Antibody substitutions against a Streptomyces PqqD family chaperone

A tryptophan on a beta strand is the landmark of this site, which continues across neighboring strands and loops to a group of helices. The target is a PqqD family peptide modification chaperone from Streptomyces, possibly one domain of it, and the binder is an antibody Fv. Every structure and outcome here comes from prediction, and nothing is measured in the laboratory.

Target: MLTVAPGVYHADTEQGTAILNTRTGQWLSLAPAATQVWREALRHGSVDGLADRIAVPAGLDPAATQAAVARCVAALLEHGVLIDVARPVARRRRRWWR

Starting binder: VH: EVQLQESGPSLVKPSQTLSLTCSVTGDSISGLYYSWIRKFPGNKLEYMGYIDPFGITRYHPSLKSRISITRDTSKNQHYLQLSSVTTEDTATYYCANDNRGYWGEGTLVTVSA VL: DIVLTQSPATLSVTPGDSVSLSCRASQSVDFFLHWYQQKSHESPRLLIKYAELRSSGIPSRFSGSGSGTDFTLSINSVETEDFGMYFCQQTYSFPNTFGGGTKLEIK

Computed backbone of the complex, before any changes:
Amino acid sequence: MLTVAPGVYHADTEQGTAILNTRTGQWLSLAPAATQVWREALRHGSVDGLADRIAVPAGLDPAATQAAVARCVAALLEHGVLIDVARPVARRRRRWWR
Amino acid sequence: EVQLQESGPSLVKPSQTLSLTCSVTGDSISGLYYSWIRKFPGNKLEYMGYIDPFGITRYHPSLKSRISITRDTSKNQHYLQLSSVTTEDTATYYCANDNRGYWGEGTLVTVSA
Amino acid sequence: DIVLTQSPATLSVTPGDSVSLSCRASQSVDFFLHWYQQKSHESPRLLIKYAELRSSGIPSRFSGSGSGTDFTLSINSVETEDFGMYFCQQTYSFPNTFGGGTKLEIK
């Protein structure tokens, strides 16, 4: 499950999203298609099915688009702005959270 | 470390196509714009356009009929083509990863008969 | 296009002086305003990103402030290596645009 990393902030522009990682002091500027990857990951915890939703309206090759989505997720993970959290077995017992 | 290097001819004749290569080392994050920016004599800067990780481009409206930005991801290179050049296209051309604020060294292209 | 107007065009100072450079946008760019330094025959160097965040390796004498349409780059106690051109850039709306620059020169 993909989720935003701690200490990460983001803001929208007319052309995409800017992401600030306060732990590293690094920032990323995302173009519109990469912004969709970011929003999908935050909203749903995965990017399953997103490549077709990008590729079909744009007339792009679906396999190449799926590879681009995967590279984008890998880059967001590498920069530490997304994290991949395994779904814990004990999630049903969580009483507090920070 | 991210490094960008422009290469191509320094002299182009009017009506020809200006072609430049940007070679990128150290960083190819798919969320980044790769862009071309030029600096005219007199220090005016113009953002020419970008290419994104999906190969989708966006161009400055004044250049839209003459500009092409492409890439070869296997070589980690981006390319600028500007057709039908005039002396008004004389400028220093930079490729940039402006997501991180890194610009190449720039290459002066003179358009002269 | 969003027009960025920098003032003054030229700022003549003695090392040790503190200065402020202005950038005004023709419409709001929120905080998507960045400052670059460019010395002769060099590529631009990012100083301040997102109005107020110093880029890596930038001395603390550089600071940025503002939001919306009015932005300021401040240099506390100018050093001899600080002379050169300063540009603001907005990345809120395409096409990205740059200011006309402020030349910081020795008095």

H: and L: mark the binder's heavy and light chains, and target residues, such as that tryptophan, W27, have no prefix. Numbering is sequential along each chain. Each step modifies the reference, the best design so far, and is compared with it.

Q: What happens with H:N99Q, L:Y92N and L:F94S?

A: The modelled interface deteriorates sharply. H:N99 in CDR-H3 hydrogen-bonds to the backbone of W27 and S29 and lies against L28, whereas the longer glutamine only rests on S29. In CDR-L3, L:N92 keeps the backbone hydrogen bond to E14 but loses the tyrosine's packing with T13 and E14. Position L:94 grazes Q15 either way. The damage cannot be assigned to one substitution.

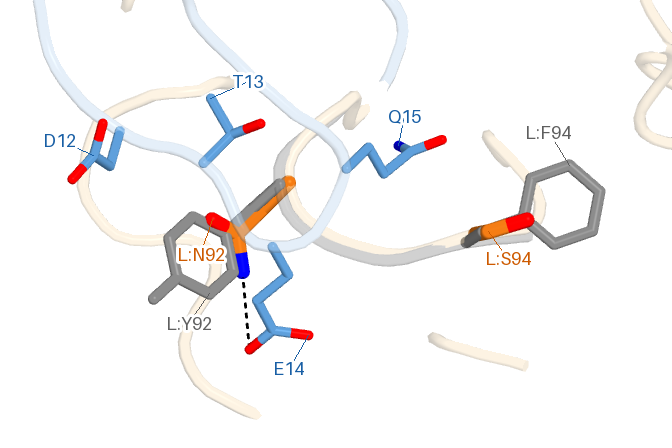
L:Y92N and L:F94S near T13, E14 and Q15, with old side chains gray, new ones orange and target residues blue. In every panel, a dashed line is a polar contact in that particular model; only those that persist from model to model count as bonds in the text.

Q: How do H:I56G and L:F94Y fare?

A: The variant is far inferior by the score, and the model cannot place it reliably. Glycine removes the CDR-H2 side chain that meets L60 and loosens the backbone, either of which could matter. The hydroxyl added at L:94, near Q15, may also contribute.

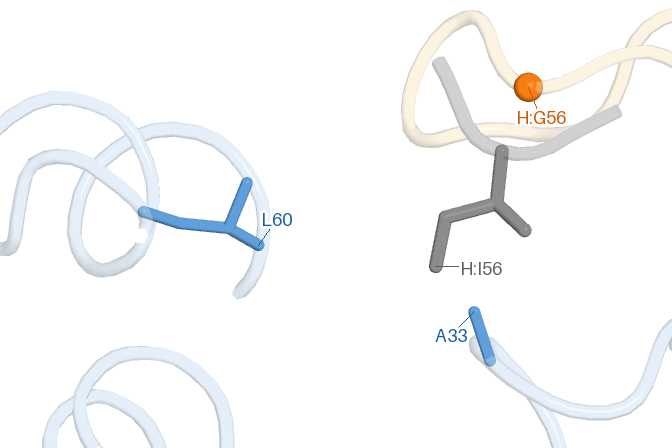
H:I56G beside A33 and L60.

Q: What about H:F54K, H:R58Y and H:N99D?

A: They are predicted to destabilize the complex severely, leaving no dependable pose. H:F54 in CDR-H2 sits among A33, A34, I54, T65, A68 and V69, a largely nonpolar helical pocket where lysine's charge would be costly to bury. However, H:D99 also brings a charge near backbone carbonyls, and H:Y58 replaces an arginine that skims Q15.

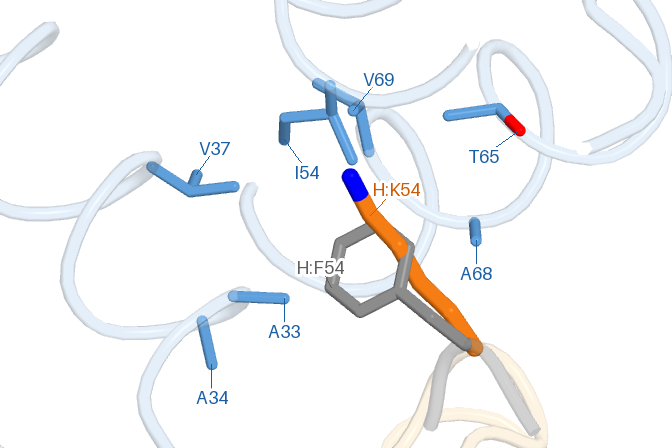
H:F54K, laid onto the earlier design's pose, among A33, I54, A68 and V69.

Q: What follows from H:F54Q with L:F94A?

A: This pair is expected to reduce affinity greatly, and its placement is uncertain. Glutamine is neutral, but the pocket offers its amide few partners. That seems a likelier cause than trimming L:F94, which only brushes Q15, though the two are not separated.

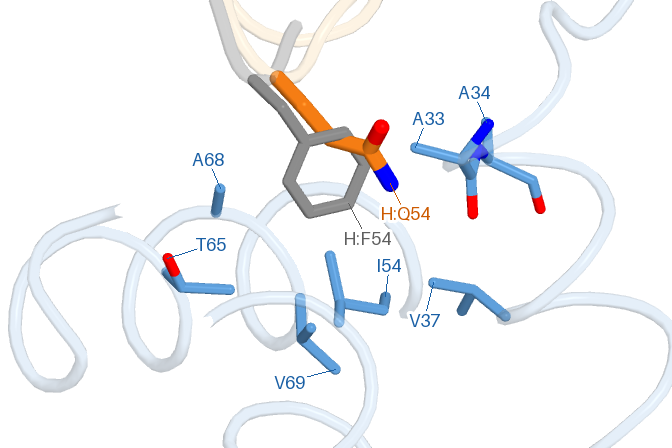
H:F54Q, laid onto the earlier design's pose, among A33, I54, A68 and V69.

Q: What does H:N99V do alone?

A: It is about level with the reference by the score, and is not kept. Valine gives up the hydrogen bonds to W27 and S29 and the contact with L28, while H:Y33 loses L30 and A31. Those bonds therefore look dispensable, and their loss alone probably does not explain the first step.

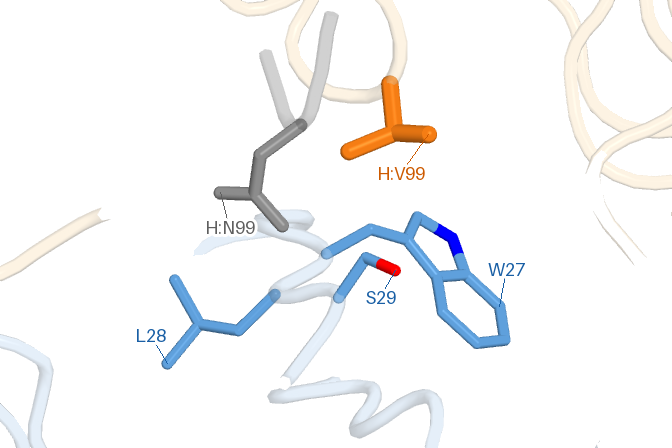
H:N99V beside W27, L28 and S29.

Q: And L:L53F alone?

A: The modelled interface improves, and this variant becomes the reference. Leucine at this CDR-L2 position reaches L20, while phenylalanine reaches both L20 and W27. L:F31 also gains contact with W27, although H:Y33 loses L30. A broad, flat ring plausibly covers the leucine and tryptophan better than a branched chain does.

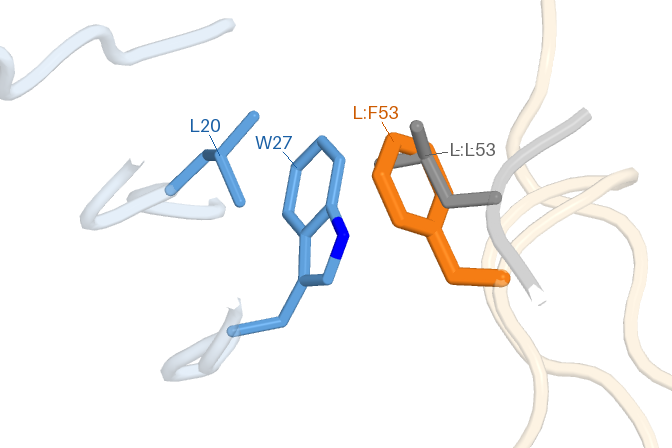
L:L53F beside L20 and W27.

Q: How does the complex respond to H:I29V and H:F54L?

A: The pair is computed to be highly unfavorable. H:L54 retains A33, A68 and V69 but falls short of I54 and T65, and H:I56 loses L60. In CDR-H1, H:V29 gives up only faint contacts with A75 and E78. The pocket seems to need size and shape as well as hydrophobicity, though the valine could share the blame.

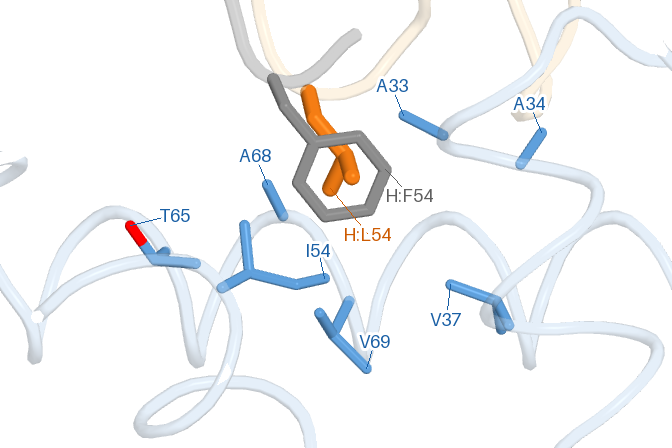
H:F54L among A33, I54, T65, A68 and V69.

Q: What comes of L:F31S and L:N96Y?

A: A large drop in affinity is predicted. Serine in CDR-L1 cannot replace the ring's contacts with A11 and W27, and tyrosine loses the hydrogen bond from L:N96 to Q15. The bonds from L:T91 to Q15 and H:Y33 to S29 also disappear, so both nonpolar and polar contacts suffer.

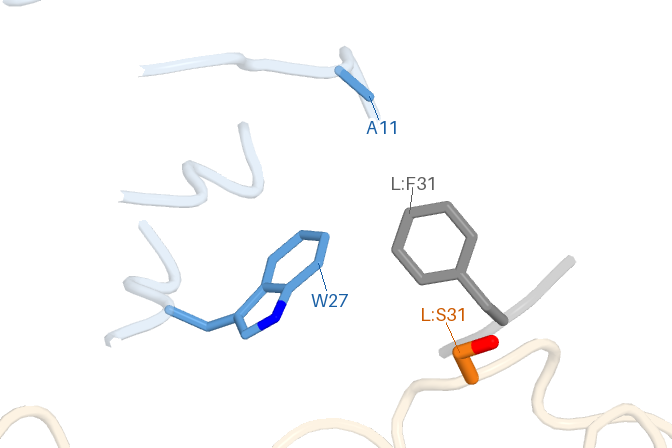
L:F31S near A11 and W27.

Q: Where do H:I29V, H:L32R and L:F31W lead?

A: The result is far inferior by the score, with no trustworthy pose. Arginine puts a charge where H:L32 meets the nonpolar L28, and tryptophan may be too bulky for the place of L:F31 beside A11 and W27. Both explanations are tentative, and H:V29 is again present.

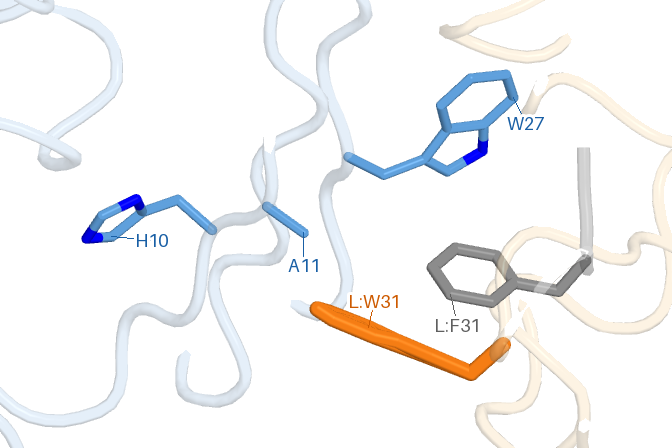
L:F31W near H10, A11 and W27.

Q: What is the effect of H:L32A with L:F53L?

A: The modelled interface deteriorates greatly. Alanine no longer reaches L28, the restored leucine holds neither L20 nor W27, and L:F31 loses W27. Reversing the earlier gain at L:53 likely explains part of this, with the shortened H:32 side chain adding to it.

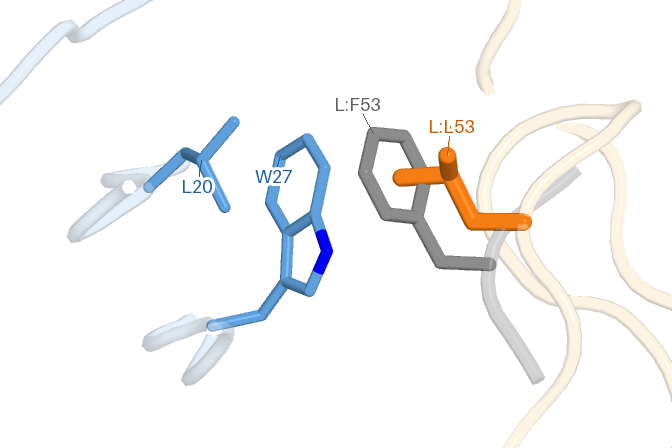
L:F53L near L20 and W27.

Q: How do H:L32F, H:R100L and L:Y92I compare?

A: Together they are expected to enhance affinity, and all three enter the reference. H:F32 keeps the L28 contact with a larger nonpolar side chain. H:R100, initially bonded to H79, has no lasting contact by now, and neither does leucine. L:I92 retains T13 but loses the backbone bond to E14, and H:Y50 loses A31. The contacts do not explain the gain.

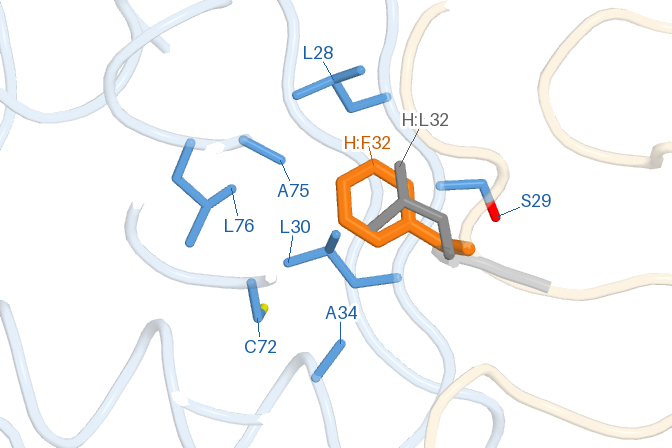
H:L32F near L28, L30, C72, A75 and L76.

Q: What happens with H:Y33F, H:Y50P and L:Y50V?

A: They are computed to be very unfavorable, and the binder's position becomes uncertain. H:F33 lacks the hydroxyl that can bond to S29, and L:V50 removes a ring lying against A18 and W27. H:Y50 contacts the target only lightly, but proline could distort its strand.

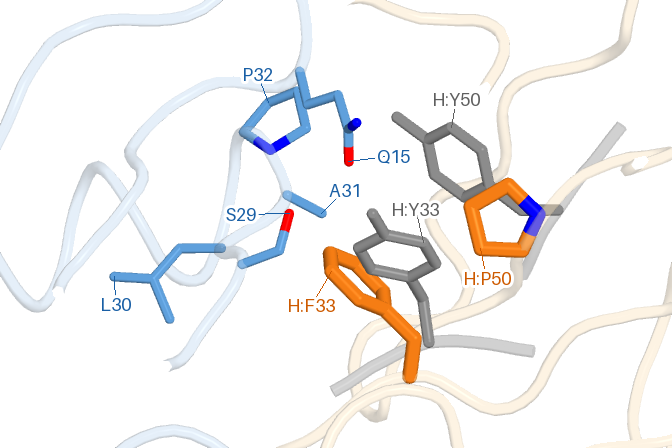
H:Y33F and H:Y50P near Q15, S29, A31 and P32.

Q: And H:Y33F with H:Y50K and L:I92L?

A: Severe destabilization of the complex is predicted, again without a reliable pose. Lysine brings a charge near A31 and P32, and leucine reshapes the side chain that meets T13. H:Y33F is shared with the previous step, which suggests that its hydroxyl matters without establishing it.

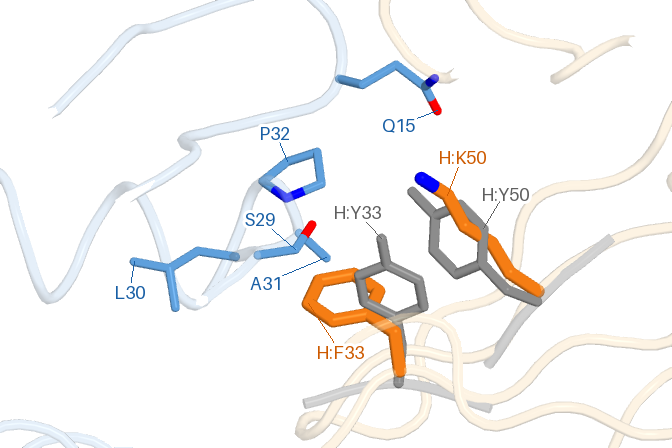
H:Y33F and H:Y50K, laid onto the earlier design's pose, near Q15, S29, A31 and P32.

Q: What do H:Y33K, H:N99A and L:A51P bring?

A: The variant is inferior by the score. H:K33 keeps A31 but loses both packing and hydrogen bonding with S29, and H:A99 loses its own bond to that residue's backbone. Position L:51 stays out of contact. New contacts from H:S30 to R71, and from H:P53 and H:F54 to C72, apparently do not compensate. Since valine is tolerated at H:99, the lysine or the proline seems the likelier cause.

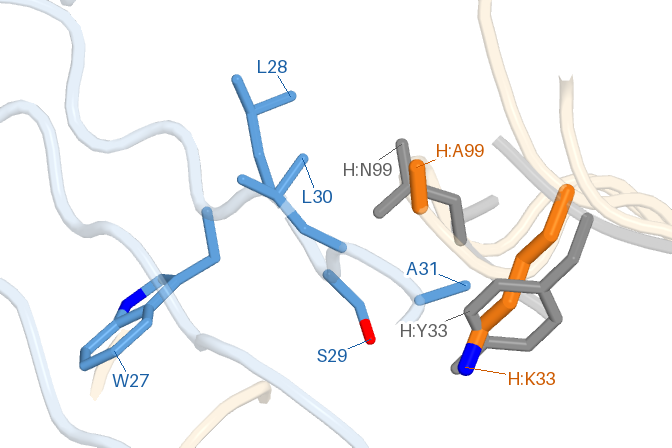
H:Y33K and H:N99A along W27, L28, S29, L30 and A31.

Q: What results from H:P53M and L:F53W?

A: The pair is predicted to stabilize the complex, and both are kept. H:P53 only skims A68 and R71, whereas methionine lies against R71 and C72 and hydrogen-bonds to R71 through its backbone. L:W53 maintains the L20 and W27 contacts with a larger ring. H:F32 gains L76, and H:Y50 regains A31. Closer packing against the helices may help, but neither substitution is tested alone.

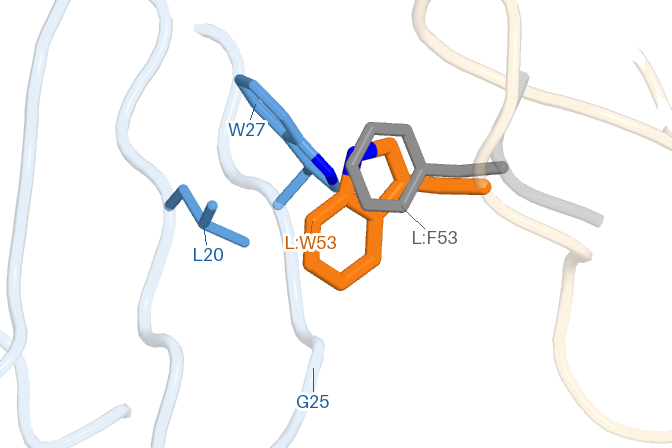
L:F53W beside L20, G25 and W27.

This last reference is the best design overall, far superior to the start by the score and with a confidently modelled interface. It carries H:L32F, H:P53M, H:R100L, L:L53W and L:Y92I.

Final binder: VH: EVQLQESGPSLVKPSQTLSLTCSVTGDSISGFYYSWIRKFPGNKLEYMGYIDMFGITRYHPSLKSRISITRDTSKNQHYLQLSSVTTEDTATYYCANDNLGYWGEGTLVTVSA VL: DIVLTQSPATLSVTPGDSVSLSCRASQSVDFFLHWYQQKSHESPRLLIKYAEWRSSGIPSRFSGSGSGTDFTLSINSVETEDFGMYFCQQTISFPNTFGGGTKLEIK

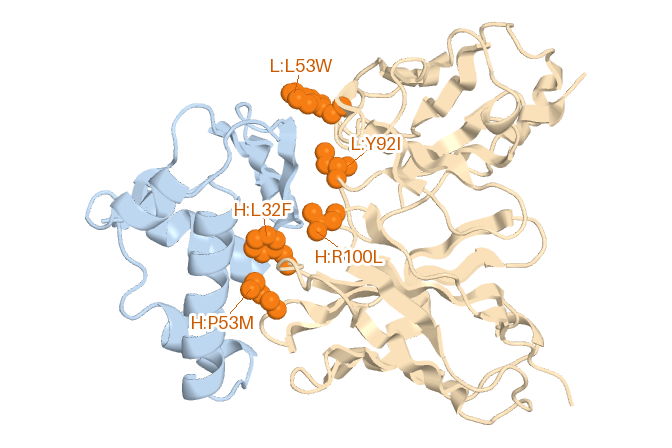
The final complex, with the target pale blue, the binder pale orange and side chains that differ from the start as orange spheres.

The predictions favor aromatic side chains around W27 and its neighbors: phenylalanine or tryptophan at L:53, supported by L:F31 and L:Y50. On the helical side, they favor H:F54 in the pocket around A33, I54, A68 and V69, with H:I56 against A58 and L60. H:F32 ends up spanning L28, L30, C72, A75, L76 and H79, with the nonpolar H:M53 nearby.

Polar partners complete the final model: H:Y33 bonds to S29, L:N96 and the L:T91 backbone to Q15, and H:R58 and the L:F94 backbone to E14. The hydrogen bonds of H:N99 appear optional. The predictions argue against smaller or polar residues at H:54, small or charged ones at H:32, and replacing H:Y33 or L:F31, although each of these warnings rests on substitutions made in combination.